User: An arginine projects from a helix of my target, a transcriptional repressor, beside a patch of nonpolar side chains.

Target sequence: MDEKLYLKKLALREIKPTAIRLLILKTMMQHKEAFSLLDLENDLDTVDKSTIYRTITLFLTHHLIHAIDDGSGSLKYAVCSNDCNCEVDDLHTHFYCEKCHRTFCLKSIHIPMVTLPQGFTVNSVNYVLKGLCADCAGRHSLK

Starting minibinder: SPYTAAELAQAQVQAEFLLENDPRLSEAARRFLARFLEAARRGREISSEEIREVQRLAARHEREALEEEEEEQN

Predicted starting complex, target first:
């Protein structure tokens, strides 16, 4: 149904399309929150673990997905937007819920801009807030 | 059941892609994939062997892509 969308995303990132790569990308995009390797293994009954891992590596290298170290002990991933250039201005905030262990991509919340000393360069930023999400906080407020 | 609804849906995604995008498919493979998709669309019985054949064709296509990418880096 949405094959043209997935083909376009792969092409924009210079990834040769295959049936397996398209299936994996479709599965990734079905996640509303960041997902782990285990999440994909559970979703993808027809693709072996080594192929899933190799494809994650390919997608990371080509900036189709990005990695999130939320402190849970394993990496999570999320699909980058089409117009993301992997620059600091394009980065958004992630939130790790310490109770349900979900990692939310808060795409409308930009990270703070910082000025570095002369001669310093930035390769990556990992900006993660930790706490309880609305579902796990129980009550939204005391009111 | 010999397969889940998710396994069937994943095989359908792969079969549709292969028909449109794999120039190396034999005519027998093309006819098989077309029949598979028609059967799935109409809700007719599909065997585990048919799903495995779609998976085999998708895996071959992935191996060919990996080989081509390795050659391009050399």
């Amino acid at each position: 149904m949405d094959e043209k969308l997935y083909l376009k995303k792969l092409a924009l990132r210079e990834i040769k399309p295959t049936a397996i790569r398209l299936l994996i990308l479709k599965t990734m995009m079905q996640h509303k929150e960041a997902f782990s390797l285990l999440d994909l293994e559970n979703d993808l009954d027809t693709v072996d673990k080594s192929t899933i891992y190799r494809t994650i590596t390919l997608f990371l290298t080509h900036h189709l997905i990005h990695a999130i170290d939320d402190g849970s002990g394993s990496l999570k991933y999320a699909v980058c937007s089409n117009d993301c250039n992997c620059e600091v201005d394009d980065l958004h905030t992630h939130f790790y819920c310490e109770k349900c262990h979900r990692t939310f991509c808060l795409k409308s919340i930009h990270i703070p801009m910082v000025t570095l000393p002369q001669g310093f360069t930035v390769n990556s930023v990992n900006y993660v807030l930790k706490g309880l999400c609305a579902d796990c906080a129980g009550r939204h407020s005391l009111k | 059941s010999p397969y889940t609804a998710a396994e069937l849906a994943q095989a359908q995604v792969q079969a549709e892609f292969l028909l449109e995008n794999d120039p190396r498919l034999s005519e027998a493979a093309r006819r098989f994939l077309a029949r598979f998709l028609e059967a799935a669309r109409r809700g007719r019985e599909i065997s585990s062997e048919e799903i495995r054949e779609v998976q085999r064709l998708a895996a071959r296509h992935e191996r060919e892509a990996l080989e081509e990418e390795e050659e391009e880096q050399n």

How do they meet?

Advisor: That arginine is the target's Arg21, which forms salt bridges with Glu62 and Glu69 on binder helix 3. Binder helix 1 lies across the target's Ala19, Leu22 and Leu23. All structures here are computed, and every verdict on binding comes from a prediction about the interface, not a measurement. Each candidate is compared with the template, the best design so far, whose edits carry forward.

User: What does A58I do?

Advisor: It ranks far lower. Binder Ala58, on helix 3, only grazes the target's Ala19 and Ile20. With isoleucine there is no reliable pose, which suggests too little room for a branched side chain.

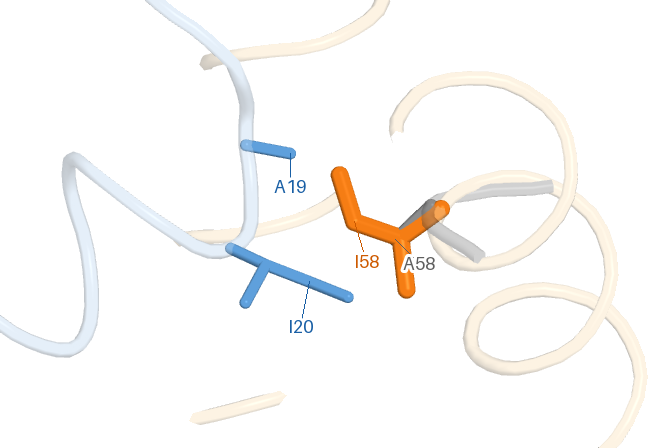
A58I is overlaid on the template's pose by target Ala19 and Ile20, with the old side chain gray, the new orange and target residues blue. Each close-up shows one of several predicted models, with close polar atoms joined by dashes; the text goes by what most predictions agree on, which may be fewer bonds.

User: And F17Y, A65V and E69D together?

Advisor: This candidate ranks lower, its placement uncertain. Binder Phe17, on helix 1, normally nestles among target Leu7, Pro17, Thr18, Ala19 and Leu22, where a hydroxyl may be unwelcome. Added bulk at 65 or a shorter reach to target Arg21 could also contribute.

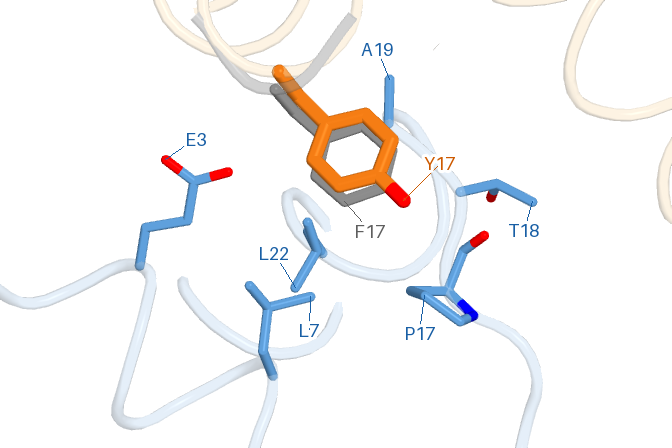
F17Y appears with target Leu7, Pro17, Ala19 and Leu22.

User: How about A58Y, A59F and E69L?

Advisor: They rank far lower, without a dependable pose. Two rings replace alanines beside target Ile20, and the acid pairing with target Arg21 from position 69 disappears. Crowding and lost charge are both plausible causes.

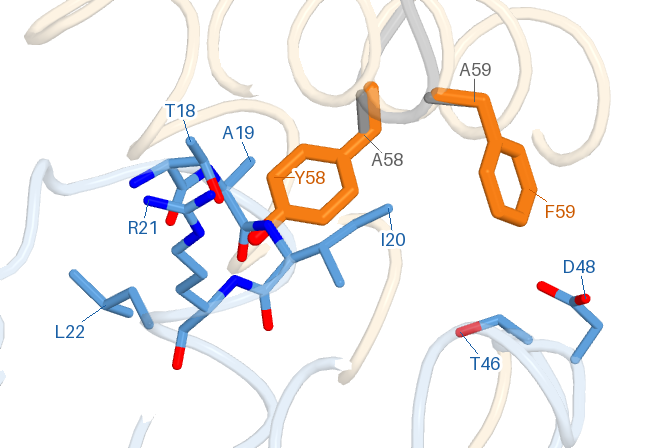
A58Y and A59F are overlaid on the template's pose near target Ala19 and Ile20.

User: E62K with A65L?

Advisor: The pair ranks far lower and cannot be placed reliably. Binder Glu62 hydrogen-bonds to target Thr18 and pairs with Arg21, which lysine would probably repel. The larger leucine's share is unknown.

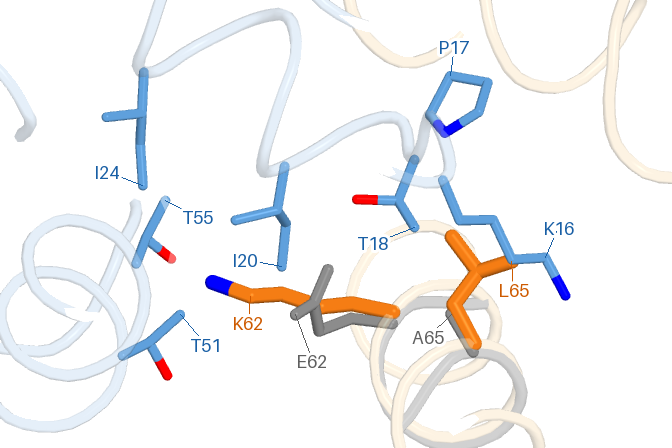
E62K and A65L are overlaid on the template's pose near target Lys16, Thr18 and Ile20.

User: What of L18R, E62R and E68D?

Advisor: Far lower, with no trustworthy pose. A positive charge again replaces the partner of target Arg21. The binder also trades a leucine resting on target Ala19 for a charged residue and shortens the acid reaching target Lys16, so blame cannot be assigned.

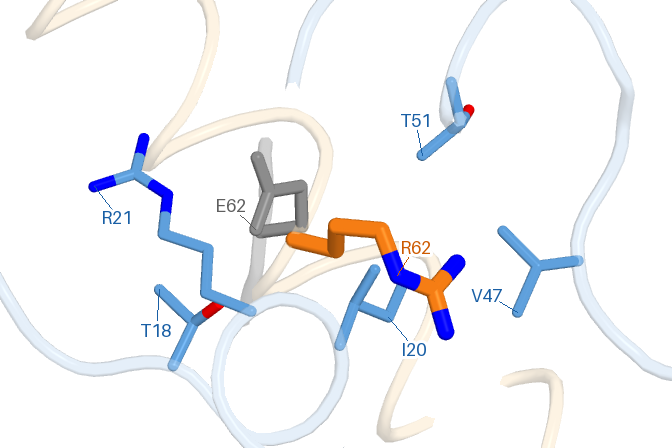
E62R is overlaid on the template's pose by target Thr18, Ile20 and Arg21.

User: E16I plus E69I?

Advisor: This one ranks far lower, and its pose is unresolved. Binder Glu16 only brushes target Met1, so losing Glu69's salt bridge to target Arg21 seems the likelier cause.

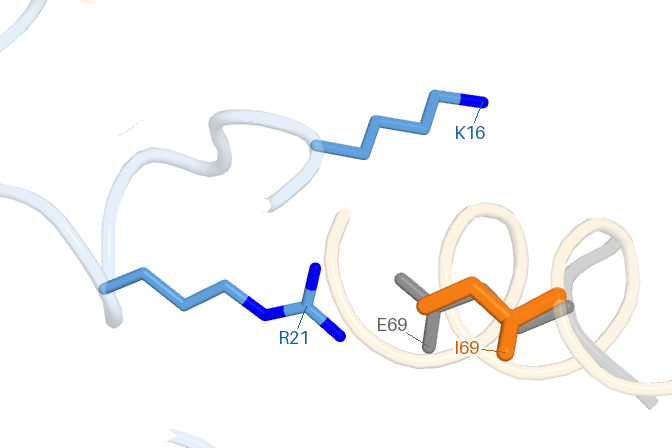
E69I is shown with target Lys16 and Arg21.

User: What happens with E16R?

Advisor: It ranks far higher and becomes the template. Where glutamate made little contact, arginine on helix 1 forms a salt bridge with target Glu3. Swapping like charges for opposite ones probably explains the gain, even though binder Glu7 now sits near the target's acidic Asp45.

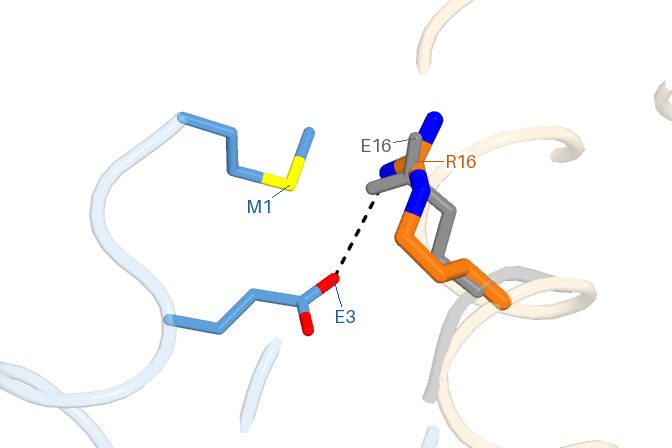
E16R is shown with target Met1 and Glu3.

User: F17Y with L66A?

Advisor: The candidate ranks far lower and lacks a credible pose. Tyrosine again brings a hydroxyl into a largely nonpolar pocket, while alanine removes the leucine lying against target Arg54. Either could hurt.

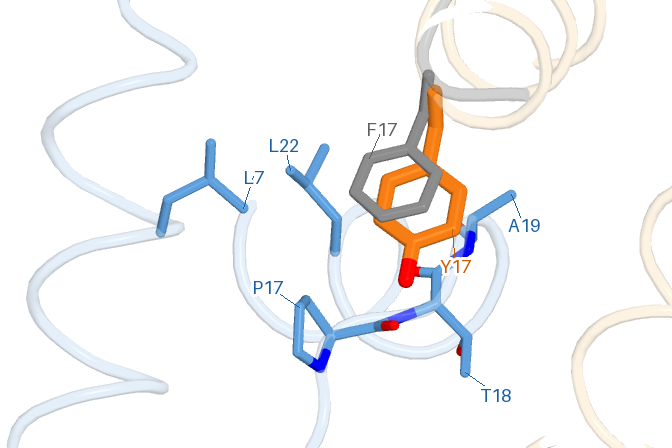
F17Y is overlaid on the template's pose among target Leu7, Pro17 and Leu22.

User: A65M alone?

Advisor: That ranks lower. Alanine skims target Thr18 and Arg21, whereas methionine settles against Lys16 and Thr18. However, the binder loses Glu68's bridge to target Lys16, Val13's contact with target Leu23 and Ala58's with target Ile20. Those losses apparently outweigh the new packing.

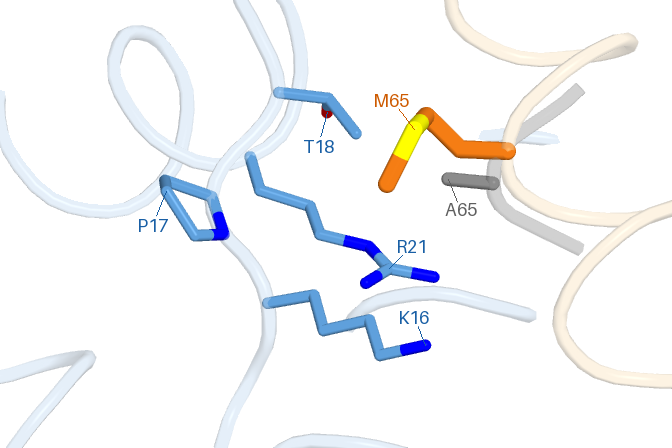
A65M is shown with target Lys16, Thr18 and Arg21.

User: E7L and H61Y?

Advisor: Together they rank far lower, with no convincing pose. Leucine removes a like charge near target Asp45, but that glutamate also lies against Asp45 and Thr46. Tyrosine may be too large where histidine meets target Thr18.

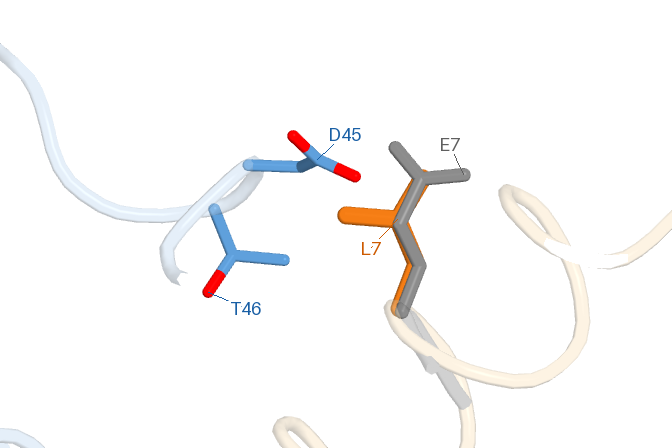
E7L is overlaid on the template's pose beside target Asp45 and Thr46.

User: R16P with L66F?

Advisor: This ranks lower. Phenylalanine keeps leucine's contact with target Arg54, but proline gives up the bridge to target Glu3 and may distort helix 1, making it the stronger suspect.

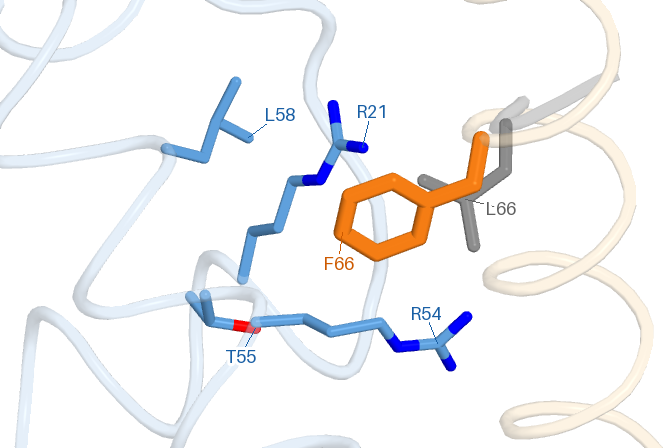
L66F is shown with target Arg21, Arg54 and Leu58.

User: Q14E and E68L?

Advisor: The ranking hardly moves, so the template stays. Glutamate lies on target Ala19 and Leu23 as glutamine does. Leucine forfeits the bridge to target Lys16, and binder Phe17 loses touch with target Leu22, so both contacts look dispensable here.

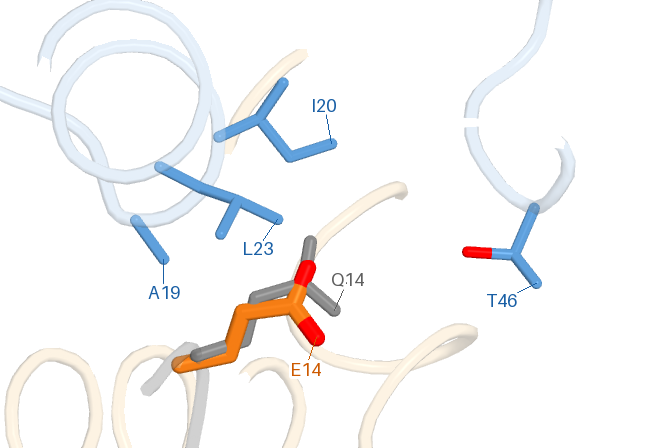
Q14E is shown with target Ala19, Ile20 and Leu23.

User: E20H with A59I?

Advisor: The pair ranks higher and is carried forward. Binder Glu20 has no lasting contact, but histidine hydrogen-bonds to target Glu3, while binder Arg16's bridge to it lapses. Isoleucine, like alanine, only grazes target Ile20. Replacing another acid near target Glu3 may be what helps, though neither edit is tested alone.

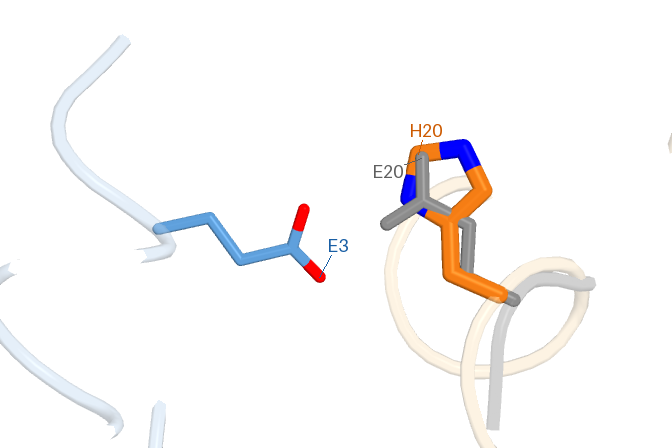
E20H is shown with target Glu3.

User: Q14Y, H61N and A65M?

Advisor: They rank higher, giving a new template. Tyrosine adds target Ile20 to glutamine's contacts with Ala19 and Leu23. Asparagine keeps histidine's contact with target Thr18 and adds a hydrogen bond to the Ala19 backbone. Methionine rests on target Lys16 and Thr18, while binder Gln10 loses two backbone hydrogen bonds. Since A65M alone ranks lower on an earlier template, the other edits or the changed context probably supply the gain.

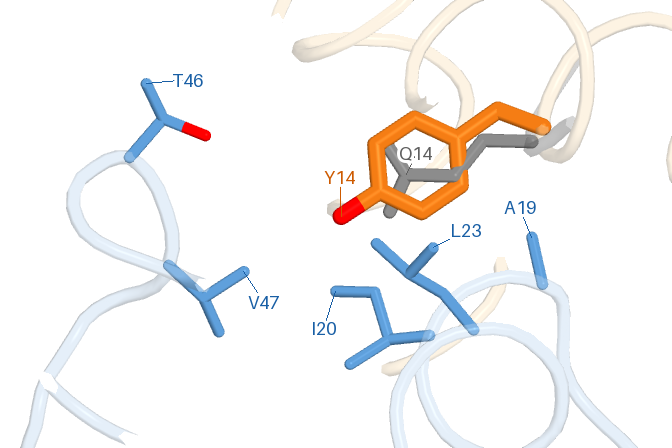
Q14Y is shown with target Ala19, Ile20 and Leu23.

User: V13A, E62F and E69D?

Advisor: That candidate ranks far lower, its pose undetermined. One acid facing target Arg21 is gone and the other is shorter, and alanine trims the valine lying on target Leu23 and Lys26. Both helices probably lose support.

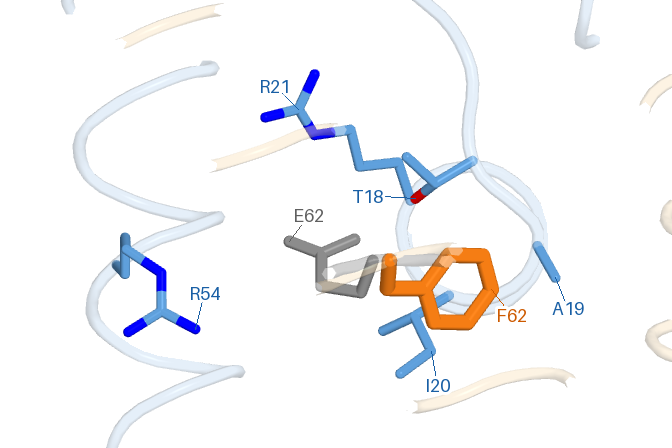
E62F is overlaid on the template's pose by target Thr18, Ile20 and Arg21.

User: Y14M, E62D and M65A?

Advisor: They rank about level with the template, which is retained. Aspartate preserves the hydrogen bond to target Thr18 and the bridge to Arg21, suggesting that charge matters more than length at 62. Methionine at 14 holds target Ala19 and Leu23 but not Ile20, and alanine at 65 returns to glancing contacts.

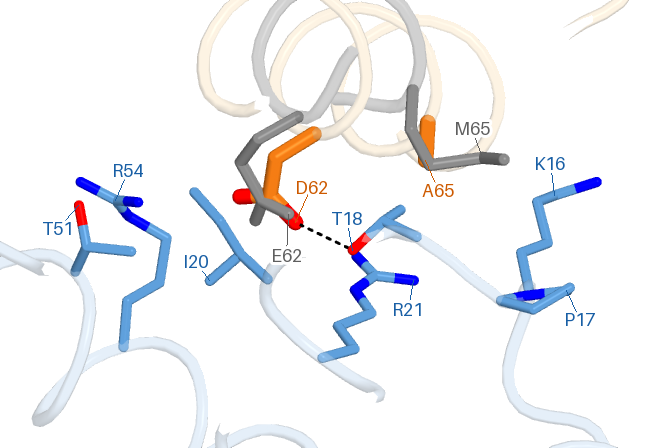
E62D and M65A are shown with target Lys16, Thr18 and Arg21.

User: Y14D, A58I and E72A?

Advisor: These rank far lower, and the binder shifts. Aspartate abandons target Ile20 and Leu23 and scarcely reaches Ala19. Isoleucine now presses on target Ala19 and Ile20, perhaps wedging the binder aside, while alanine removes Glu72's bridge to target Lys16.

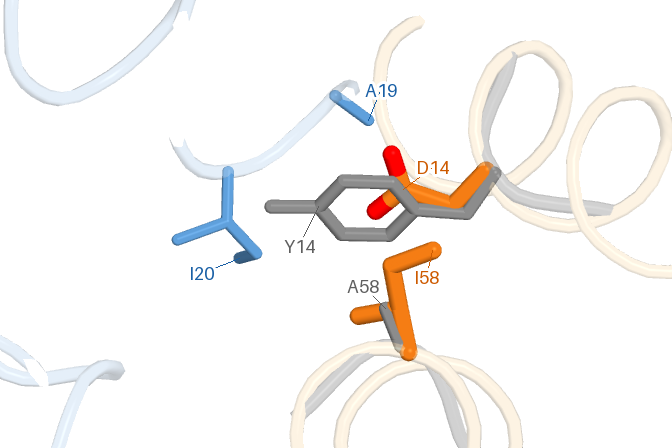
Y14D and A58I are shown by target Ala19 and Ile20, with the template laid onto the new pose.

User: And Y14L?

Advisor: Its rank is essentially unchanged, so tyrosine stays. Leucine covers the same target Ala19, Ile20 and Leu23, implying that the ring and hydroxyl are unnecessary.

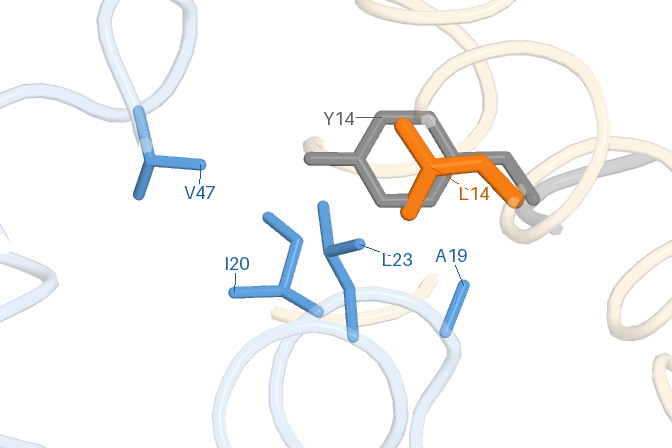
Y14L is shown with target Ala19, Ile20 and Leu23.

User: Which design comes out best?

Advisor: The template carrying Q14Y, E16R, E20H, A59I, H61N and A65M. It ranks far higher than the start, with a confidently predicted interface.

Final sequence: SPYTAAELAQAQVYARFLLHNDPRLSEAARRFLARFLEAARRGREISSEEIREVQRLAIRNEREMLEEEEEEQN

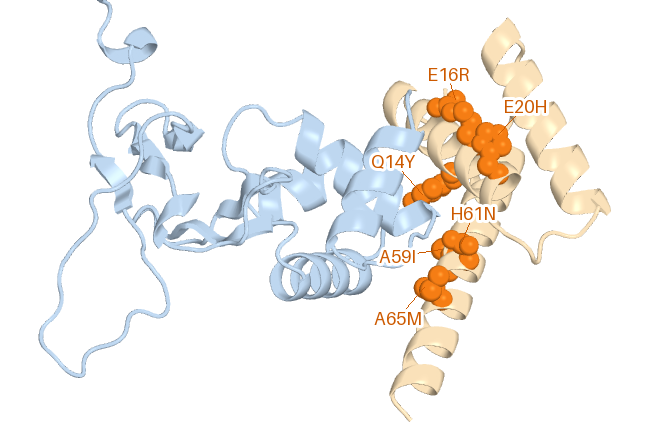
The final complex has the target in pale blue, the binder in pale orange and the changed side chains as orange spheres.

User: What does this target want from a binder?

Advisor: On helix 1, the predictions favor Phe17 in the pocket around target Leu7 and Leu22, and a side chain at 14 long enough to cover target Ala19 and Leu23. Near target Glu3, they favor arginine at 16 and probably histidine at 20 over acids.

On helix 3, they favor an acid at 62 and glutamate at 69 facing target Arg21, with alanine at 58. Asn61 suits the target's Ala19 backbone, and a sizeable nonpolar residue at 66 covers target Arg54.

The clearest thing to avoid is bulk at 58. Tyrosine at 17, aspartate at 14, proline at 16 and removing either acid facing target Arg21 also look unfavorable, though each appears only alongside other edits.